Designing an antibody Fv against a KTSC domain-containing protein

The target is a KTSC domain-containing protein from Mesorhizobium sp.: MPSTSVRKTASDPERKVLSVWFVASGKRYEFEEVPPETFAAFTAAFAKGRFFNEHIRNRFRYRQVAAGNDAG

The starting Fv, numbered sequentially along each chain: VH: EVQLVESGGGLVQPGGSLRLSCAASGFTISDGWMHWVRQAPGKGLEWVARIYPYTGRTRYADSVKGRFTISADTSKNTAYLQMNSLRAEDTAVYYCARNAPDDDELIGGPYYWGQGTLVTVSS VL: DIQMTQSPSSLSASVGDRVTITCRASQDITKGGSKSLAWYQQKPGKAPKLLIYWIDNLASGVPSRFSGSGSGTDFTLTISSLQPEDFATYYCQQTYSYQETFGQGTKVEIK

Predicted structure:
């Protein structure tokens, strides 16, 4: 498995959307229908990349968001 | 080698039921998500349903909602489409498809496809 | 939900021609910076094959003569120099909404 390094995250609990910015690709993705408890667990996780691979990747629908829409 | 093999298609009368299977090999279905997409003879593609086997989350096209159920049995590495109250307009080749393997691209949609199985709904 | 209308429905072209296929969404599918549009190729008797994802990303193994672009409601698949193996039907798909609709398809025939 290629390693995935998370540069930044942001959450919108009302929309249940988690944004993730990746170091290697330089891309931003929005993950949909993410429960608030998953946001909290991700925020508390020491190893963000490992948490992403175990709990986010392939668990939620997502979309790529164009560069220049940095919410953060 | 990633493979998806659909089965269970056939001739059925309106109002009848069929269950399609999509047997996966070369990957574990709980590591991704899967779709059913259909194509009526001589027509275009129509998205039908999606499942995330790990969480059990599902979504359906409006045209099949309430009649079709997508499911997965991770112990058999197989996805299913239960089709009830079948109509003539459900006649199609049904493809199963899955996302790409874990990679940095995050493609976001179907990448691997099966060969399709034909469902014919006719009196 | 969101309808995707492709143009033209069919075309005939010669090897070496530049071919442009358009896809129009019934509403803006790039709100919030979303890039939720893909292109597929389907040859007779075969399952579809992904060509382009997130509007303009070329899928692995797809020849560089294929490219995608667009924003708002208007999207384009371009084949810069048509080859005999490009005889196929092409579909766009929006994944902006949960009803992940396809366009009706564009059949490309080689003269």
């Amino acid at each position: 498995m290629p390693s995935t390094s998370v540069r930044k995250t942001a959450s919108d609990p009302e929309r249940k959307v988690l944004s993730v910015w990746f170091v290697a690709s330089g891309k931003r993705y929005e993950f949909e229908e993410v429960p608030p408890e998953t946001f909290a667990a991700f925020t508390a996780a020491f190893a963000k990349g490992r948490f992403f691979n175990e709990h986010i990747r392939n668990r939620f629908r997502y979309r790529q968001v164009a560069a220049g829409n940095d919410a953060g | 080698e990633v493979q998806l093999v659909e089965s269970g298609g056939g001739l059925v009368q309106p109002g009848g039921s069929l269950r399609l299977s999509c047997a996966a090999s070369g990957f574990t279905i709980s590591d991704g998500w899967m779709h059913w997409v259909r194509q009526a003879p001589g027509k275009g593609l129509e998205w039908v349903a999606r499942i995330y086997p790990y969480t059990g989350r599902t979504r359906y096209a409006d045209s099949v909602k309430g009649r079709f159920t997508i499911s997965a049995d991770t112990s058999k590495n197989t996805a299913y489409l239960q089709m009830n109250s079948l109509r003539a307009e459900d006649t199609a080749v049904y493809y199963c498809a899955r996302n790409a393997p874990d990679d940095d691209e995050l493609i976001g949609g179907p990448y691997y496809w099966g060969q399709g199985t034909l469902v014919t709904v006719s009196s | 939900d969101i309808q995707m209308t492709q143009s033209p429905s069919s075309l005939s072209a010669s090897v070496g021609d530049r071919v442009t296929i358009t896809c129009r969404a019934s509403q803006d599918i790039t709100k919030g910076g979303s890039k939720s549009l893909a292109w597929y190729q389907q040859k007779p008797g075969k399952a579809p094959k992904l060509l382009i994802y997130w509007i303009d990303n070329l899928a692995s193994g797809v020849p560089s003569r294929f490219s995608g672009s667009g924003s708002g409601t208007d999207f384009t698949l371009t084949i810069s120099s048509l080859q005999p193996e490009d005889f196929a039907t092409y579909y766009c798909q929006q994944t902006y909404s949960y009803q992940e609709t396809f366009g009706q398809g564009t059949k490309v025939e080689i003269k």

All structures and changes in binding here are computed, not measured.

1. What happens with light Lys35 to Met and light Tyr98 to Phe? Prediction: computed binding goes down sharply. In the parent, Lys35 hydrogen-bonds to target Gln64, and Tyr98 to target Glu32 and Glu33. Both edits remove polar groups, which may matter, but the variant cannot be placed reliably enough to tell.

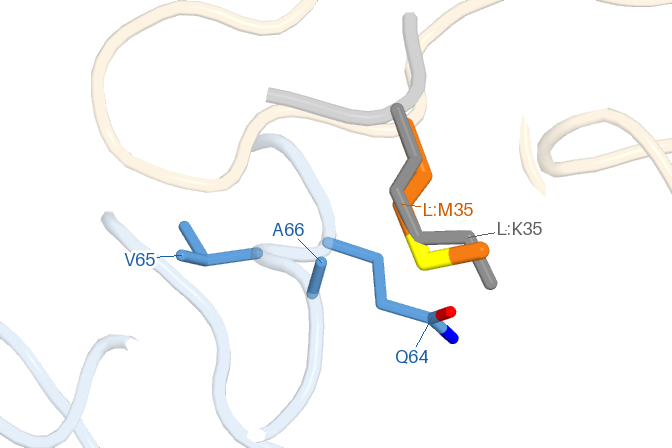
Light Lys35 to Met, overlaid on the parent's pose near target Gln64, Val65 and Ala66, with the old side chain gray, the new orange and the target blue. The close-ups each come from a single predicted structure, whose polar contacts are dashed; the description keeps to bonds found in a majority of the models.

2. How do heavy Tyr52 to Ile and heavy Leu106 to Phe fare? Prediction: affinity rises, and this variant becomes the parent. Phe106 keeps leucine's contacts with target Phe22, Tyr29 and Tyr62 and also reaches Phe52 in that aromatic cluster. Ile52 gives up a hydrogen bond but still lies against target Phe60 and Arg61. Either edit could be responsible.

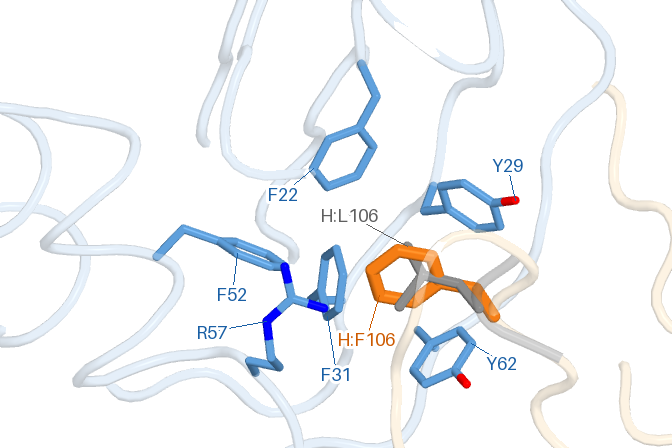
Heavy Leu106 to Phe among target Phe22, Tyr29, Phe31, Phe52, Arg57 and Tyr62.

3. What about heavy Trp33 to Leu with heavy Phe106 to Trp? Prediction: affinity falls. Trp106 adds contacts with target Phe31 and Arg57, while Leu33 keeps target Arg61 but loses Phe60 and Tyr62. Losing the ring at heavy 33 may cost more than the larger ring at 106 supplies.

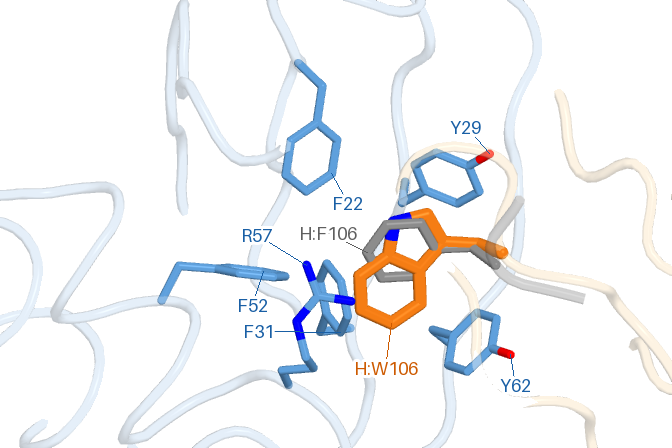
Heavy Phe106 to Trp among target Phe22, Tyr29, Phe31, Phe52, Arg57 and Tyr62.

4. What follows from heavy Asp104 to Ser and light Glu100 to Ala? Prediction: computed binding goes down. Heavy 104 only grazes the target before and after. Light Glu100, however, forms a salt bridge with target Arg61 that alanine cannot replace, making it the likelier source of the loss.

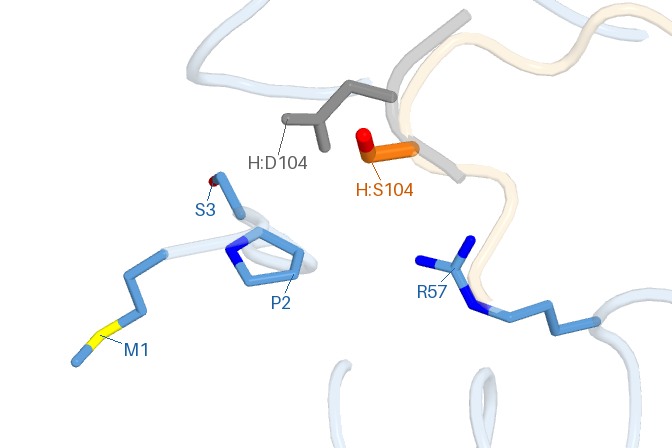
Heavy Asp104 to Ser near target Met1, Pro2, Ser3 and Arg57.

5. How does the heavy chain take Arg50 to Lys, Asp102 to Ala and Gly108 to Ser? Prediction: affinity falls steeply. In the parent, heavy Arg50 lies against target Arg61, Asp102 hydrogen-bonds to target Arg57, Asn58 and Tyr62, and the Gly108 backbone also bonds to Tyr62. The CDR-H3 loop may be disturbed, but no dependable pose emerges to show it.

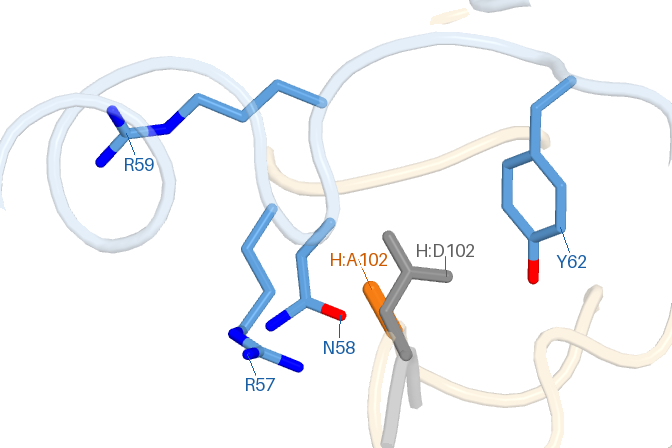
Heavy Asp102 to Ala, overlaid on the parent's pose near target Arg57, Asn58, Arg59 and Tyr62.

6. What does heavy Trp33 to Phe do alone? Prediction: computed binding goes up, and the edit is carried forward. Phenylalanine retains tryptophan's contacts with target Phe60, Arg61 and Tyr62 and adds Asn58, while heavy Ile52 and Thr55 settle against target Arg59. The smaller ring seems to let this stretch sit closer while keeping a flat face for packing.

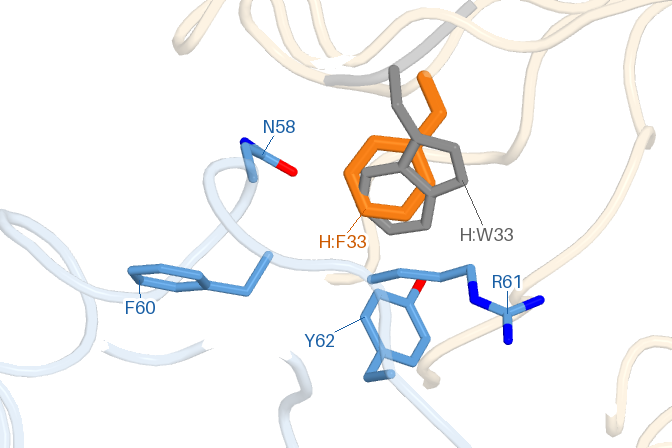
Heavy Trp33 to Phe beside target Asn58, Phe60, Arg61 and Tyr62.

7. Where do light Gly33 to Asp and light Tyr98 to Asn lead? Prediction: affinity falls. Asp33 preserves the backbone hydrogen bond to target Ala66. Asn98 bonds to target Arg61 but loses tyrosine's bond to Glu32 and its packing on Glu33 and Arg61. The shorter side chain probably cannot span these residues, though the aspartate may contribute too.

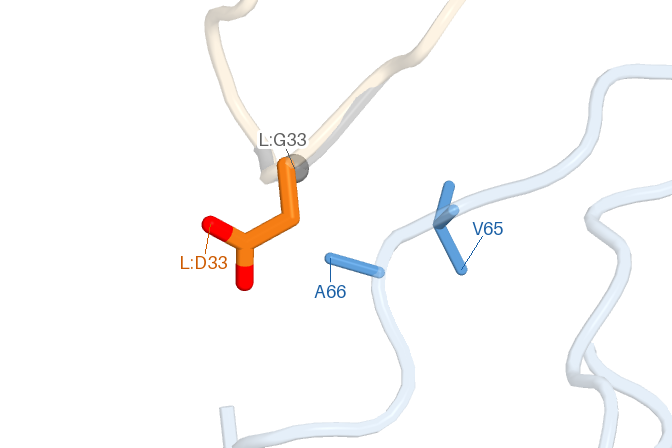
Light Gly33 to Asp beside target Val65 and Ala66.

8. What comes of heavy Phe33 to Ser, heavy Arg57 to His and light Trp54 to Ser? Prediction: computed binding goes down a long way. Heavy Ser33 makes no lasting contact, and heavy His57 lacks arginine's salt bridge to target Glu33. Light Ser54 holds target Gln64 but releases Tyr62 and Arg63. Removing two rings plausibly leaves this stretch poorly covered.

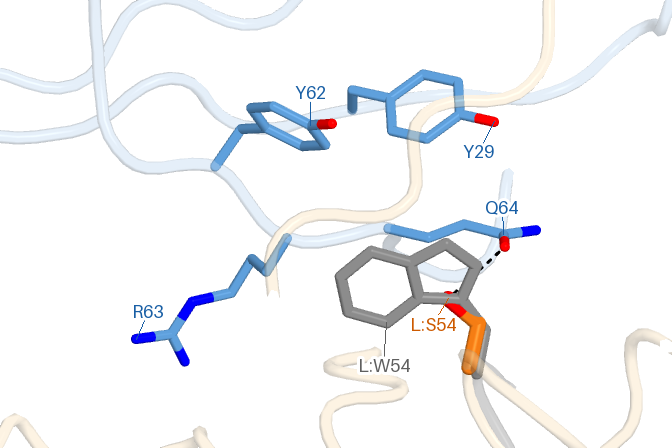
Light Trp54 to Ser near target Tyr29, Tyr62, Arg63 and Gln64.

9. How about heavy Pro101 to Ser, heavy Asp102 to His and light Asn57 to Asp? Prediction: affinity rises, giving a new parent. Ser101 hydrogen-bonds to target Arg57, where proline had no stable contact. The backbone bond to Arg57 passes from heavy 102 to Asp103, and heavy Asp104 reaches target Phe22 and Ser25. Light Asp57 loses a hydrogen bond to target Lys27, though their charges are complementary. A reseated CDR-H3 may explain the gain, but no edit is isolated.

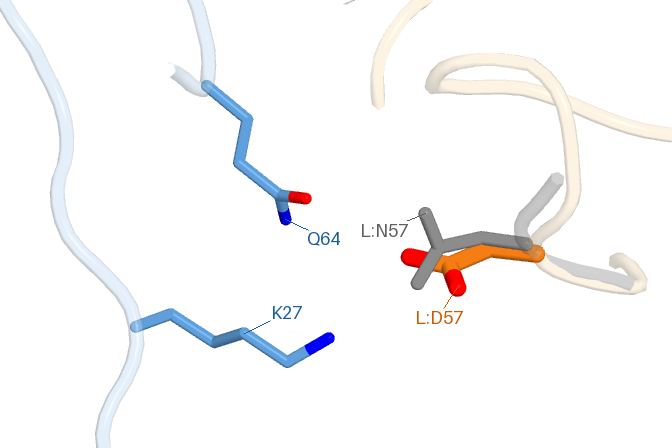
Light Asn57 to Asp near target Lys27 and Gln64.

10. What results from heavy Tyr54 to Ile, heavy Phe106 to Pro and light Ser97 to Gln? Prediction: there is a large fall in affinity. Pro106 loses target Tyr29, Phe31 and Tyr62, and Ile54 cannot make tyrosine's hydrogen bond to target Arg59. Gln97 keeps its backbone bond to target Arg61, so suspicion rests mainly on the heavy edits.

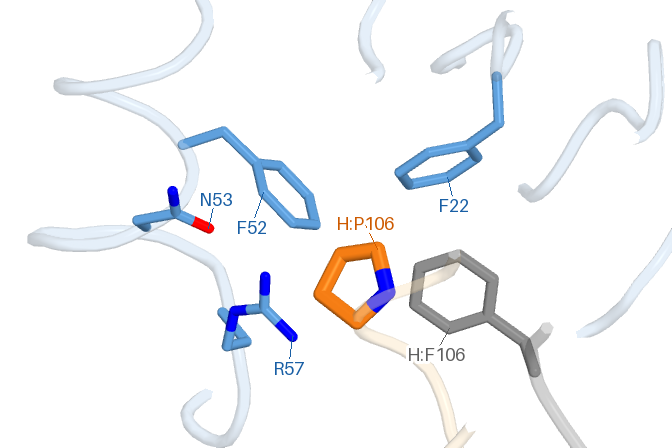
Heavy Phe106 to Pro, with the parent overlaid on the new pose, near target Phe22, Phe52, Asn53 and Arg57.

11. What if heavy Ser101 to Ala, heavy Phe106 to Trp and light Ser34 to Asn come together? Prediction: computed binding goes down markedly. Ala101 loses the hydrogen bond to target Arg57, but Trp106 touches the same aromatics as before and Asn34 still bonds to target Arg63. The contacts hardly explain so large a drop.

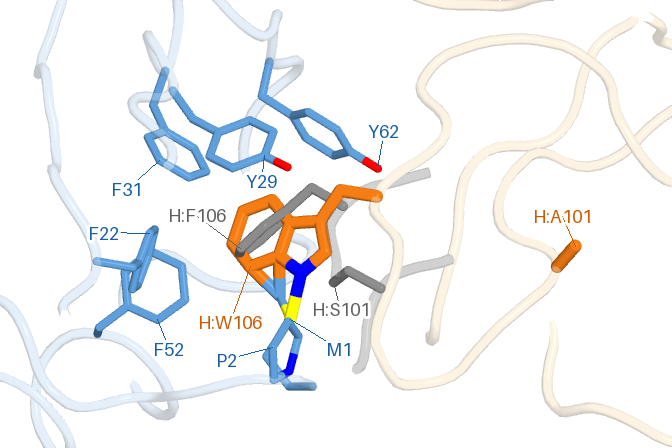
Heavy Phe106 to Trp and Ser101 to Ala, with target Met1, Pro2, Phe22, Tyr29, Phe31, Phe52 and Tyr62.

12. What does heavy Phe106 to Leu do by itself? Prediction: affinity holds about level, and the parent stays. Leucine meets the same target aromatics and adds a backbone hydrogen bond to Tyr29. In this parent, the cluster appears to need hydrophobic bulk rather than a ring specifically.

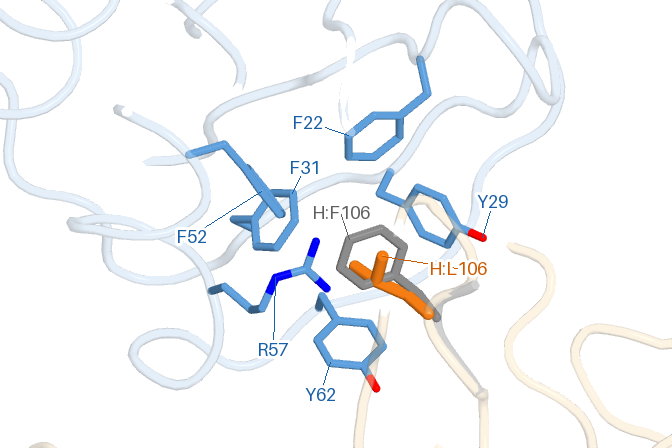
Heavy Phe106 to Leu among target Phe22, Tyr29, Phe31, Phe52, Arg57 and Tyr62.

13. And light Ser34 to Ala? Prediction: computed binding is essentially unchanged, so serine remains. Alanine rests against target Arg63 where serine made a hydrogen bond, suggesting that this bond is dispensable.

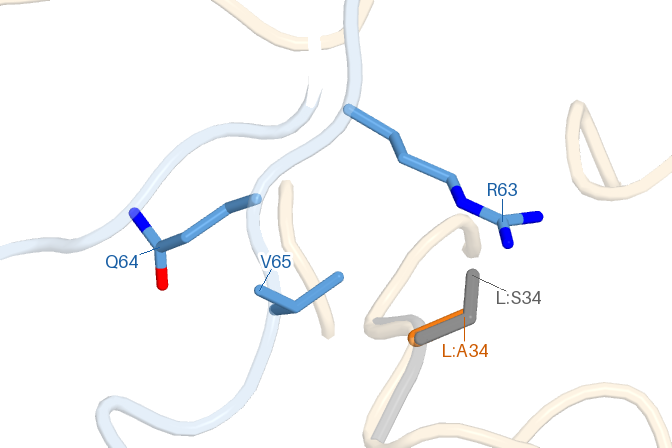
Light Ser34 to Ala beside target Arg63, Gln64 and Val65.

14. How does the heavy chain respond to Ile52 to Ala, Arg59 to Ser and Phe106 to Leu? Prediction: affinity falls. Ala52 loses the packing on target Arg59 and Phe60, and heavy Ser59 loses the salt bridge to target Glu33. Leu106 slips off target Phe22, but it is neutral alone, which points to the other edits.

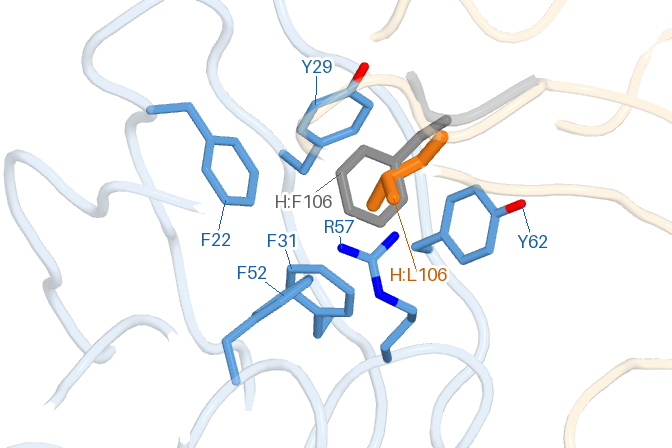
Heavy Phe106 to Leu, shown with target Phe22, Tyr29, Phe31, Phe52, Arg57 and Tyr62.

15. What happens with heavy Ile107 to Thr and light Gly33 to Thr? Prediction: computed binding stays about the same, and the parent stands. Heavy Gly108 takes over the backbone bond to target Tyr62 from position 107. Light Thr33 keeps its backbone bond to target Ala66 and adds a side-chain bond, with no evident net benefit.

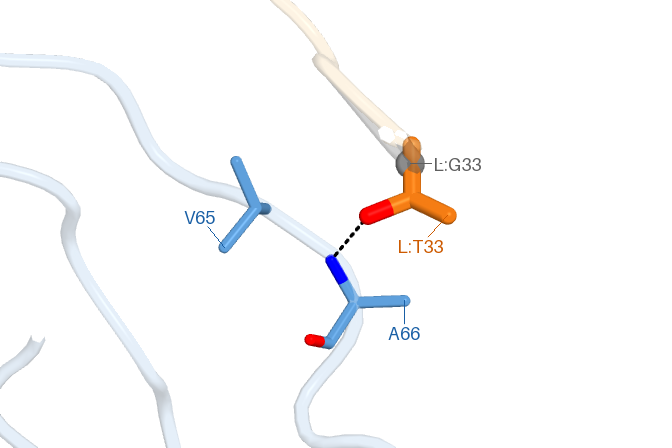
Light Gly33 to Thr beside target Val65 and Ala66.

The best design is variant 9, with predicted affinity far above the start. It carries heavy Phe33, Ile52, Ser101, His102 and Phe106, and light Asp57: VH: EVQLVESGGGLVQPGGSLRLSCAASGFTISDGFMHWVRQAPGKGLEWVARIIPYTGRTRYADSVKGRFTISADTSKNTAYLQMNSLRAEDTAVYYCARNASHDDEFIGGPYYWGQGTLVTVSS VL: DIQMTQSPSSLSASVGDRVTITCRASQDITKGGSKSLAWYQQKPGKAPKLLIYWIDDLASGVPSRFSGSGSGTDFTLTISSLQPEDFATYYCQQTYSYQETFGQGTKVEIK

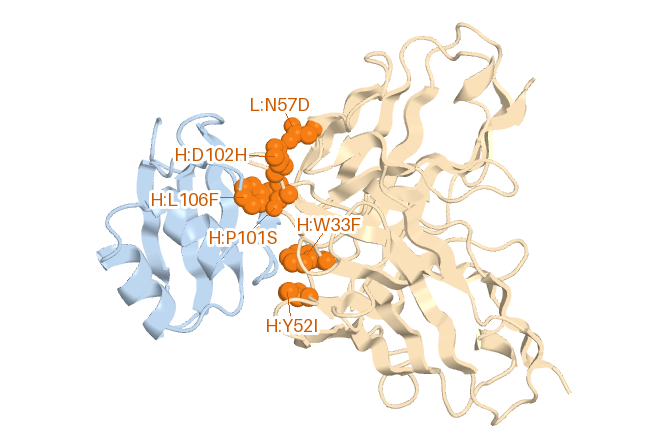
The final complex, with the target pale blue, the binder pale orange and side chains that differ from the start as orange spheres.

The predictions favor a binder that covers target Arg57 through Ala66, with backbone hydrogen bonds from CDR-L1, CDR-L3 and CDR-H3, and fills the neighboring aromatic cluster. The clearest preferences are Phe over Trp at heavy 33, and either Phe or Leu at heavy 106. Light 34 accepts Ser or Ala.

Combined edits suggest keeping heavy Ile52 and Tyr54 and light Trp54 for packing, and heavy Ser101 and light Lys35 and Tyr98 for hydrogen bonds. They also favor paired charges: light Glu100 with target Arg61, and heavy Arg57 and Arg59 with target Glu33. The predictions argue against shrinking these packing residues or removing those charges, and variants with Pro or Trp at heavy 106 fare poorly, though neither is tested alone.